A minibinder against a Bacillaceae uracil-DNA glycosylase-like protein

The starting design was a 65-residue, four-helix minibinder set against a largely hydrophobic patch of helices and loops on a uracil-DNA glycosylase-like domain-containing protein from Bacillaceae. All structures and outcomes described here were computed, and none was measured.

Target sequence: MTTSESNSLPFEVNDGFKSAFEPGFYDQILTHDLFEKQVMPFEIKTSIHNCFACDNKKFIKPLELGNFDASVMVIGEVPSDVDFKTPEGQLLVKTLTWANYSLEDVYFTSLCKCETTATPERCYTHLLSEILCVRPAIIISLGYDVGKLFDPNINMAGYTTNLLDKFEMITTYRTIFTMTDKNLYEEYCNHIMFAKHKVDNKLQGVHD

Starting binder: MLSLFKKLSEEQLAELFAGFIERAEKSGHKDKRVKLVLKILAIFIRGEYPDSDLSKYAKEWAKNN

Predicted structure:
Amino acid sequence: MTTSESNSLPFEVNDGFKSAFEPGFYDQILTHDLFEKQVMPFEIKTSIHNCFACDNKKFIKPLELGNFDASVMVIGEVPSDVDFKTPEGQLLVKTLTWANYSLEDVYFTSLCKCETTATPERCYTHLLSEILCVRPAIIISLGYDVGKLFDPNINMAGYTTNLLDKFEMITTYRTIFTMTDKNLYEEYCNHIMFAKHKVDNKLQGVHD
Amino acid sequence: MLSLFKKLSEEQLAELFAGFIERAEKSGHKDKRVKLVLKILAIFIRGEYPDSDLSKYAKEWAKNN
């Protein structure tokens, strides 16, 4: 009986392969707080502002990214989803206010940093940096594309999952789609209320 | 962590990803910290090298985990 245990690797390791890492390196990564070395807010703002990762001409205008100590993070698919000047962004803010969120305690961002991009994957590191810096108690994802980055099996709104096994996330609809569909709007409002209850419960322990 | 990953070449990231996959397998997939590092690495690789074979592998790994 012949068995090969290494054939599934994404690259071939030849007989002369020398590791780039000292033997204890993996253990050193695992023994540190994985979130201890936060990306600083300045570095995040600079990286997003100066991004030329894909060949498109719509650069992100400098945005006030909000409170990096926020308990709630709202992630749209594109900038217009969380832009307070768009109809969908205004509805988002009205819904959060109606559900008694303190807007100072909400960090607004999007999966894609430009409204149109040829290579949206190149925005993923920006979003990762934001999540690891803000460390929100709860994440509200507007649309499935955000959720699917972290859990490819998401296929319904209202579903709660643990993003990176740490950050609780609820996926709801993109707000723009709720503007023309009353049933979606009602569900979206319920998801926003549900998220409010979840974050309030988590913060209750902090206040005690 | 992300600043450390940014200093690594694609070949070094592939080694790191494979090394943590091996550790996950040896632990019977019970080590939550190894799994968390793999999830972060998979997303980082997909963002930095979106058209690479490594990125395709990381995407497929993420679907199964």
């Amino acid at each position: 009986m012949t068995t090969s245990e290494s054939n599934s690797l994404p690259f071939e390791v030849n007989d002369g392969f020398k590791s780039a890492f000292e033997p204890g390196f993996y253990d050193q990564i695992l023994t540190h707080d994985l979130f201890e070395k936060q990306v600083m807010p300045f570095e995040i703002k600079t990286s997003i502002h100066n991004c030329f990762a894909c060949d498109n001409k719509k650069f992100i205008k400098p945005l006030e990214l909000g409170n990096f100590d926020a308990s709630v993070m709202v992630i749209g698919e594109v900038p217009s989803d969380v832009d307070f000047k768009t109809p969908e962004g205004q509805l988002l803010v009205k819904t959060l206010t109606w559900a008694n969120y303190s807007l100072e305690d909400v960090y607004f961002t999007s999966l894609c940093k430009c409204e149109t991009t040829a290579t949206p994957e190149r925005c993923y590191t920006h979003l990762l940096s934001e999540i690891l810096c803000v460390r929100p108690a709860i994440i509200i994802s507007l649309g499935y594309d955000v959720g699917k980055l972290f859990d490819p099996n998401i296929n319904m709104a209202g579903y709660t999952t643990n993003l990176l096994d740490k950050f609780e996330m609820i996926t709801t609809y993109r707000t723009i789609f709720t503007m023309t569909d009353k049933n979606l709007y009602e569900e979206y409002c319920n998801h926003i209320m549900f998220a409010k209850h979840k974050v309030d419960n988590k913060l209750q322990g902090v206040h005690d | 962590m992300l600043s450390l990953f940014k200093k690594l070449s694609e070949e070094q990231l592939a080694e790191l990803f494979a090394g943590f996959i091996e550790r996950a397998e040896k632990s019977g997939h019970k080590d939550k910290r190894v799994k968390l590092v793999l999830k972060i690495l998979a997303i980082f690789i997909r963002g930095e090298y979106p058209d690479s074979d490594l990125s395709k592998y990381a995407k497929e790994w993420a679907k199964n985990n």

From the binder's second helix, Leu16 and Phe20 lay against the target surface formed by Phe21, Phe25, Tyr26, Ile29 and Leu30. The third helix ran from target Leu30 and Leu34, past Leu164, to Tyr124 and Thr125. The first helix reached target Leu128 and Leu132, and the fourth touched Pro10 and Pro152.

The first design combined L36Y and P50Y and was predicted to destabilize the complex severely. Binder Leu36, in the third helix, had rested on target Leu34, Phe35 and Leu164, and loop residue Pro50 on target Glu121 and Arg122. The variant could not be placed reliably, so neither tyrosine could be singled out.

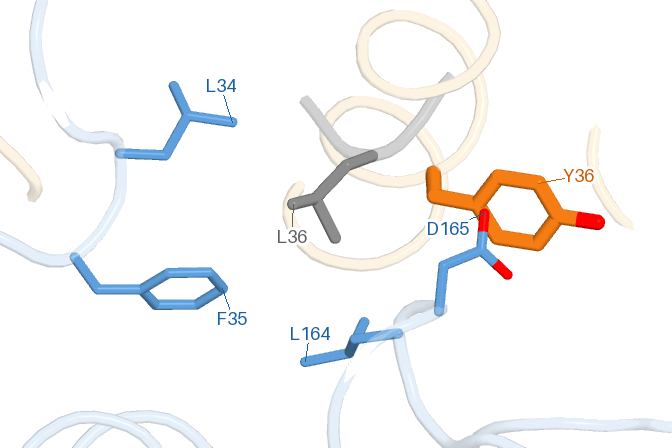
L36Y overlaid on the earlier pose, with the old side chain gray, the new one orange and target Leu34, Phe35, Leu164 and Asp165 blue. Dashes in these pictures mark polar contacts in a single prediction; the text follows the consensus of the predictions, so the two can differ.

With L36Q alone, predicted binding was stronger. Glutamine still lay against target Leu34 and Phe35, but exchanged packing on Leu164 for a hydrogen bond to its backbone. The amide probably suited a spot where hydrophobic side chains bordered exposed backbone. This design became the current lead.

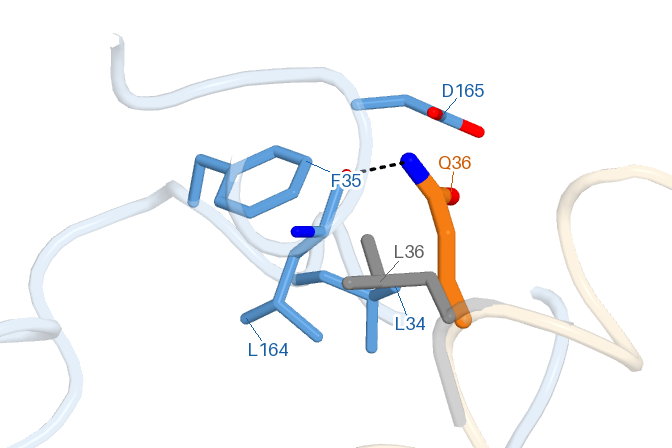
L36Q beside target Leu34, Phe35, Leu164 and Asp165.

The third-helix edit R46K was expected to hurt. Both side chains were positive and both met target Tyr124, so the contacts offered no explanation, although arginine's flat guanidinium group may suit an aromatic neighbor better.

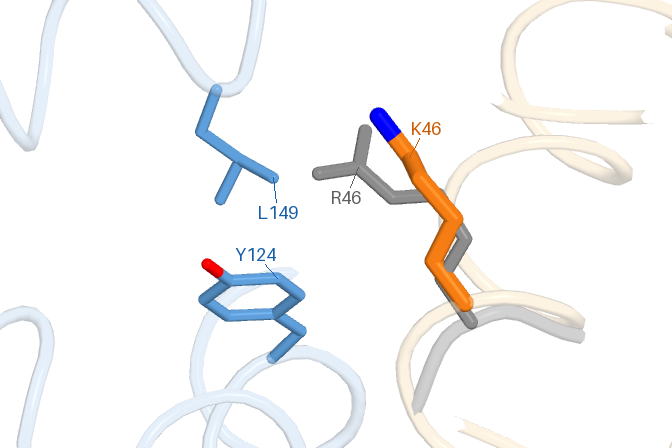
R46K near target Tyr124 and Leu149.

In the first helix, L4F left predicted binding essentially unchanged and was not kept. Leu4 had no persistent partner in the current lead, whereas phenylalanine reached target Phe25. Binder Val37 meanwhile lost target Ile29, perhaps offsetting the gain.

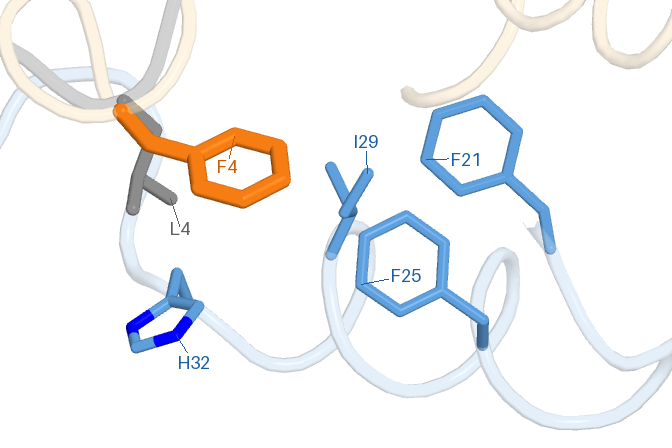
L4F with target Phe21, Phe25, Ile29 and His32.

Pairing K32N with Y57F made little predicted difference, and the current lead stood. The shorter Asn32 in the third helix gave up target Asp165, while Phe57 in the fourth kept target Leu9 but lost Ser8 and Pro10. These contacts appeared to contribute little.

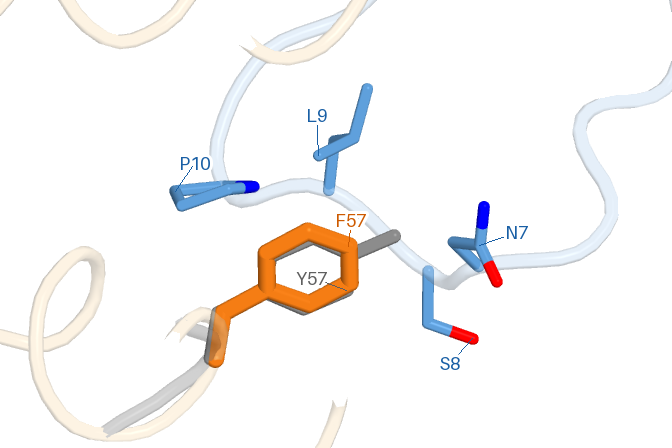
Y57F beside target Asn7, Ser8, Leu9 and Pro10.

A design carrying F5L and R46P was predicted to diminish binding. Binder residue 5 lost a glancing contact with target Ile29, and residue 46 traded target Tyr124 for Glu121. Binder Glu48 also lost its hydrogen bond to target Thr125. Proline may have distorted the end of the third helix, though its effect was not isolated.

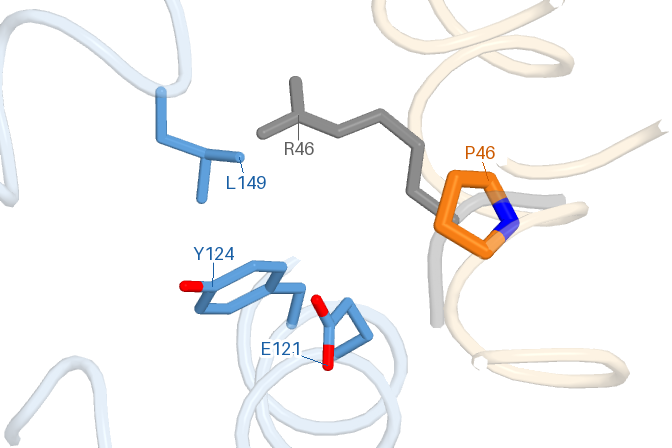
R46P with target Glu121, Tyr124 and Leu149.

Together, Q12K and R33K were predicted to stabilize the complex. In the second helix, residue 12 shifted from target Phe21 to Ala20. In the third, Lys33 reproduced arginine's hydrogen bonds to the backbone of target Leu30 and His32, and its packing against Leu30 and Leu34. Such similar contacts left the gain unexplained. Both edits joined L36Q in the current lead.

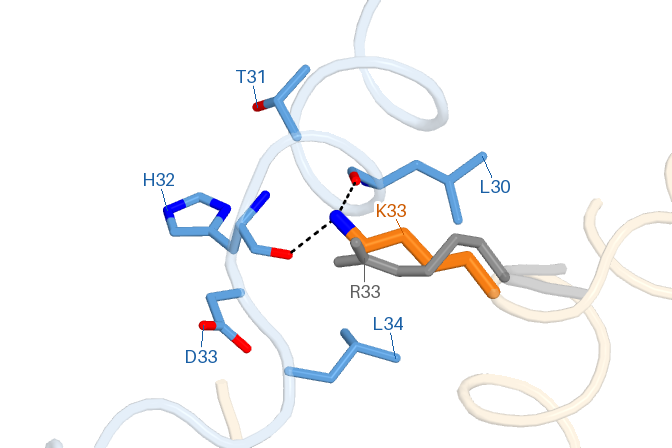
R33K along the target segment from Leu30 to Leu34.

With K6Y and A62L, predicted binding was much weaker. Binder Tyr6, in the first helix, grazed target Ser129 as well as Thr125, and Leu62, in the fourth, grazed target Leu149 as well as Pro152. Elsewhere, binder Glu15 lost its backbone hydrogen bond to target Tyr26, and binder Pro50 left target Glu121. The added bulk may have shifted the binder without supplying close packing.

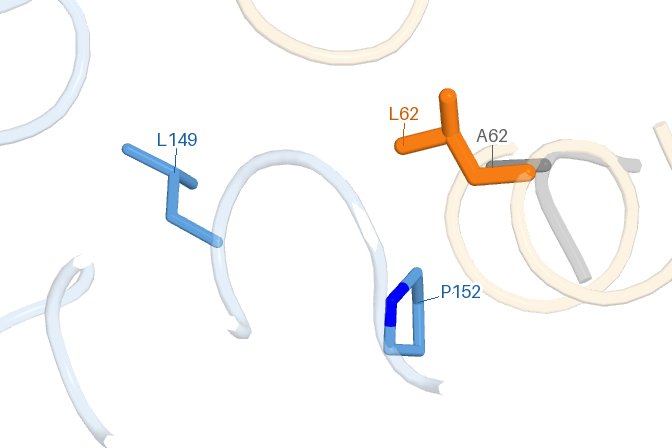
A62L near target Leu149 and Pro152.

The combination of L2I and Q36L was expected to hurt badly. In the first helix, Ile2 kept target Leu128 and Leu132 but lost Ser129. Binder Leu36 could not make glutamine's hydrogen bond, which in the current lead went to the backbone of target Asp165. This agreed with the earlier preference for glutamine over leucine, though L2I may have shared the cost.

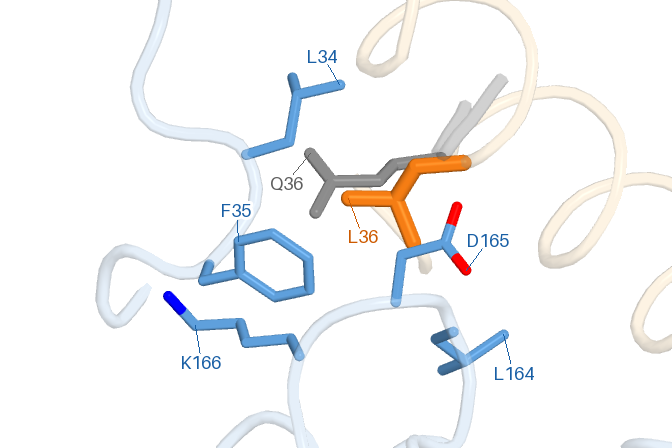
Q36L among target Leu34, Phe35, Leu164 and Asp165.

Near the end of the third helix, G47I sharply reduced predicted binding. Glycine had only skimmed target Glu121, Arg122, Tyr124 and Thr125. Isoleucine pressed against target Glu121, Tyr124 and Leu149, but binder Leu2 lost target Ser129 and Leu132, and binder Met1 lost its hydrogen bond to target Gln38. Glycine probably allowed a close approach that a branched side chain obstructed.

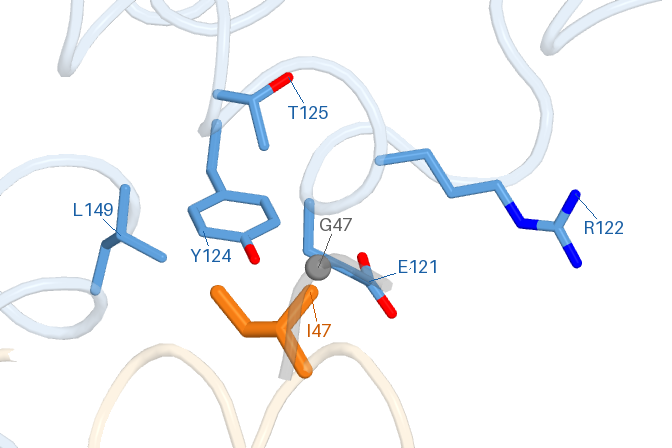
G47I facing target Glu121, Arg122, Tyr124, Thr125 and Leu149.

Two second-helix edits, F20M and R23H, were predicted to destabilize the complex. Binder Phe20 had covered target Tyr26, Ile29 and Leu30, whereas methionine reached only Tyr26. Histidine gave up arginine's contact with target Tyr26 and its salt bridge to Asp27, merely brushing Leu30. Either the smaller hydrophobic footprint or the lost charge pair could have been responsible.

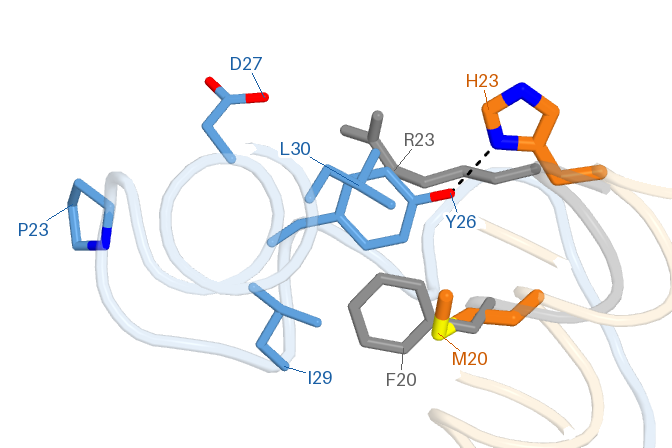
F20M and R23H opposite target Tyr26, Asp27, Ile29 and Leu30.

When K6Q was combined with E15V, predicted binding was weaker. Binder residue 6 still only grazed target Thr125. In the second helix, Val15 met target Val13, Phe17 and Phe21 and kept its backbone bond to Tyr26, but lost glutamate's hydrogen bonds to Ser19 and the Ala20 backbone. Hydrophobic contact apparently did not repay that loss, although K6Q may also have mattered.

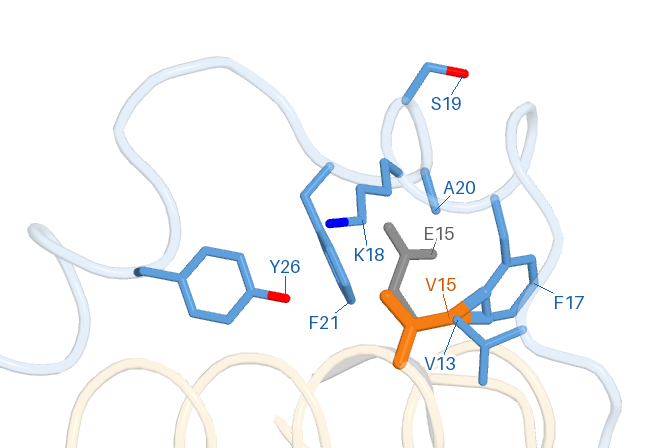
E15V among target Val13, Phe17, Ser19, Ala20, Phe21 and Tyr26.

The single edit K32Y was predicted to diminish binding. Lysine had hardly reached target Asp165, while tyrosine lay against it and bonded to its backbone. However, binder Glu15 lost its hold on target Ser19, suggesting that the ring gained its local contact at the expense of the fit elsewhere.

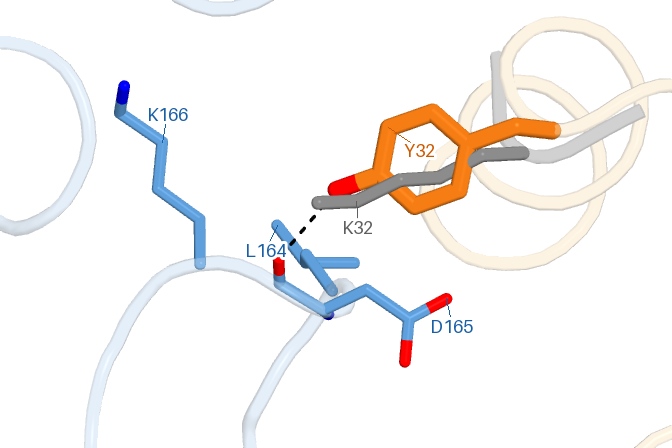
K32Y beside target Leu164, Asp165 and Lys166.

With E11V and Q36W, predicted binding was about the same, and neither edit was retained. Val11, in the second helix, gained a faint contact with target Phe11. Binder Trp36 replaced glutamine's contacts with packing against target Leu163, Leu164 and Phe167, while binder Glu15 again lost target Ser19. Burial of the large ring may have compensated for the missing hydrogen bonds.

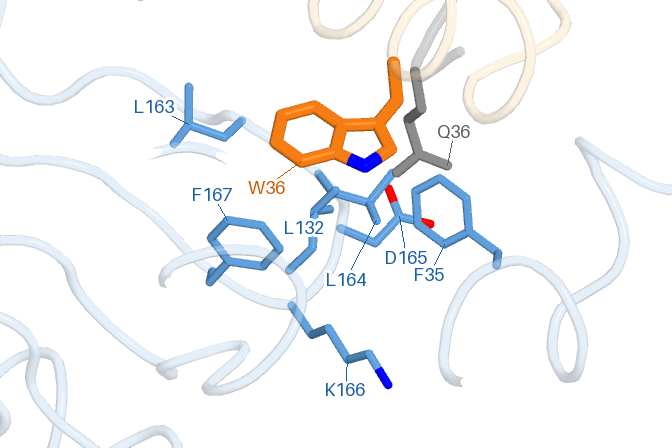
Q36W with target Phe35, Leu163, Leu164, Asp165 and Phe167.

The second-helix pair A18I and E22D was expected neither to help nor to hurt, and was set aside. Binder residue 18 exchanged one hydrophobic partner, target Phe11, for another, Leu9. Neither acidic side chain at position 22 engaged the target consistently.

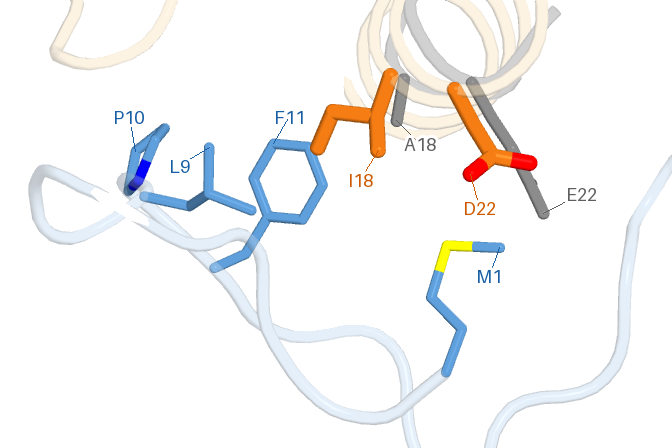
A18I and E22D with target Met1, Leu9, Pro10 and Phe11.

A design with A14S and A62Y was predicted to boost binding and became the current lead. Ser14, in the second helix, gained only a light touch on target Pro10. Where binder Ala62 had grazed target Pro152, tyrosine lay against both Phe150 and Pro152 and hydrogen-bonded to the Phe150 backbone. Binder Lys63 also regained target Pro152. A ring bearing a hydrogen-bond donor plausibly offered what leucine had not, though neither edit at position 62 was tested alone.

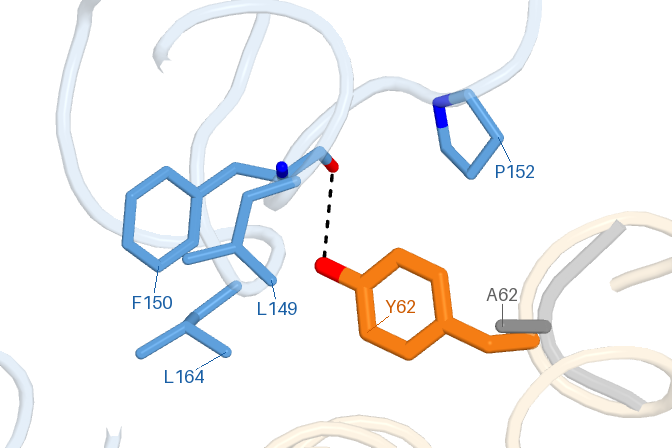
A62Y beside target Leu149, Phe150, Pro152 and Leu164.

This design was the best overall. It carried Q12K, A14S, R33K, L36Q and A62Y, its interface was modelled with confidence, and its predicted binding was much stronger than at the start.

Final binder: MLSLFKKLSEEKLSELFAGFIERAEKSGHKDKKVKQVLKILAIFIRGEYPDSDLSKYAKEWYKNN

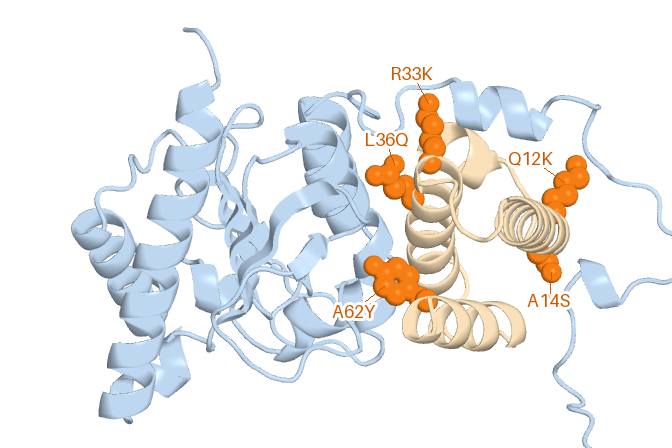
The final complex, with the target pale blue, the binder pale orange and side chains that differ from the start as orange spheres.

Against this target, the predictions favored a hydrophobic core edged with hydrogen bonds, many to the target's backbone. Binder Leu2, Leu16, Phe20, Val37, Ile40 and Ile43 supplied much of the packing, though only positions 2 and 20 were varied. Around them, the favored binder residues were glutamate at 15 for target Ser19 and Ala20, arginine at 23 for target Asp27, a long basic side chain at 33 for the target backbone at Leu30 and His32, and tyrosine at 62 for target Phe150 and Pro152. All of these preferences came from paired edits.

Single edits gave firmer support to glutamine over leucine at binder position 36, arginine at 46 and glycine at 47, while tryptophan at 36 was tolerated in a pair. The predictions argued against branched bulk at 47, lysine or possibly proline at 46, and tyrosine at 32. More broadly, they favored new contacts that left the rest of the interface largely in place.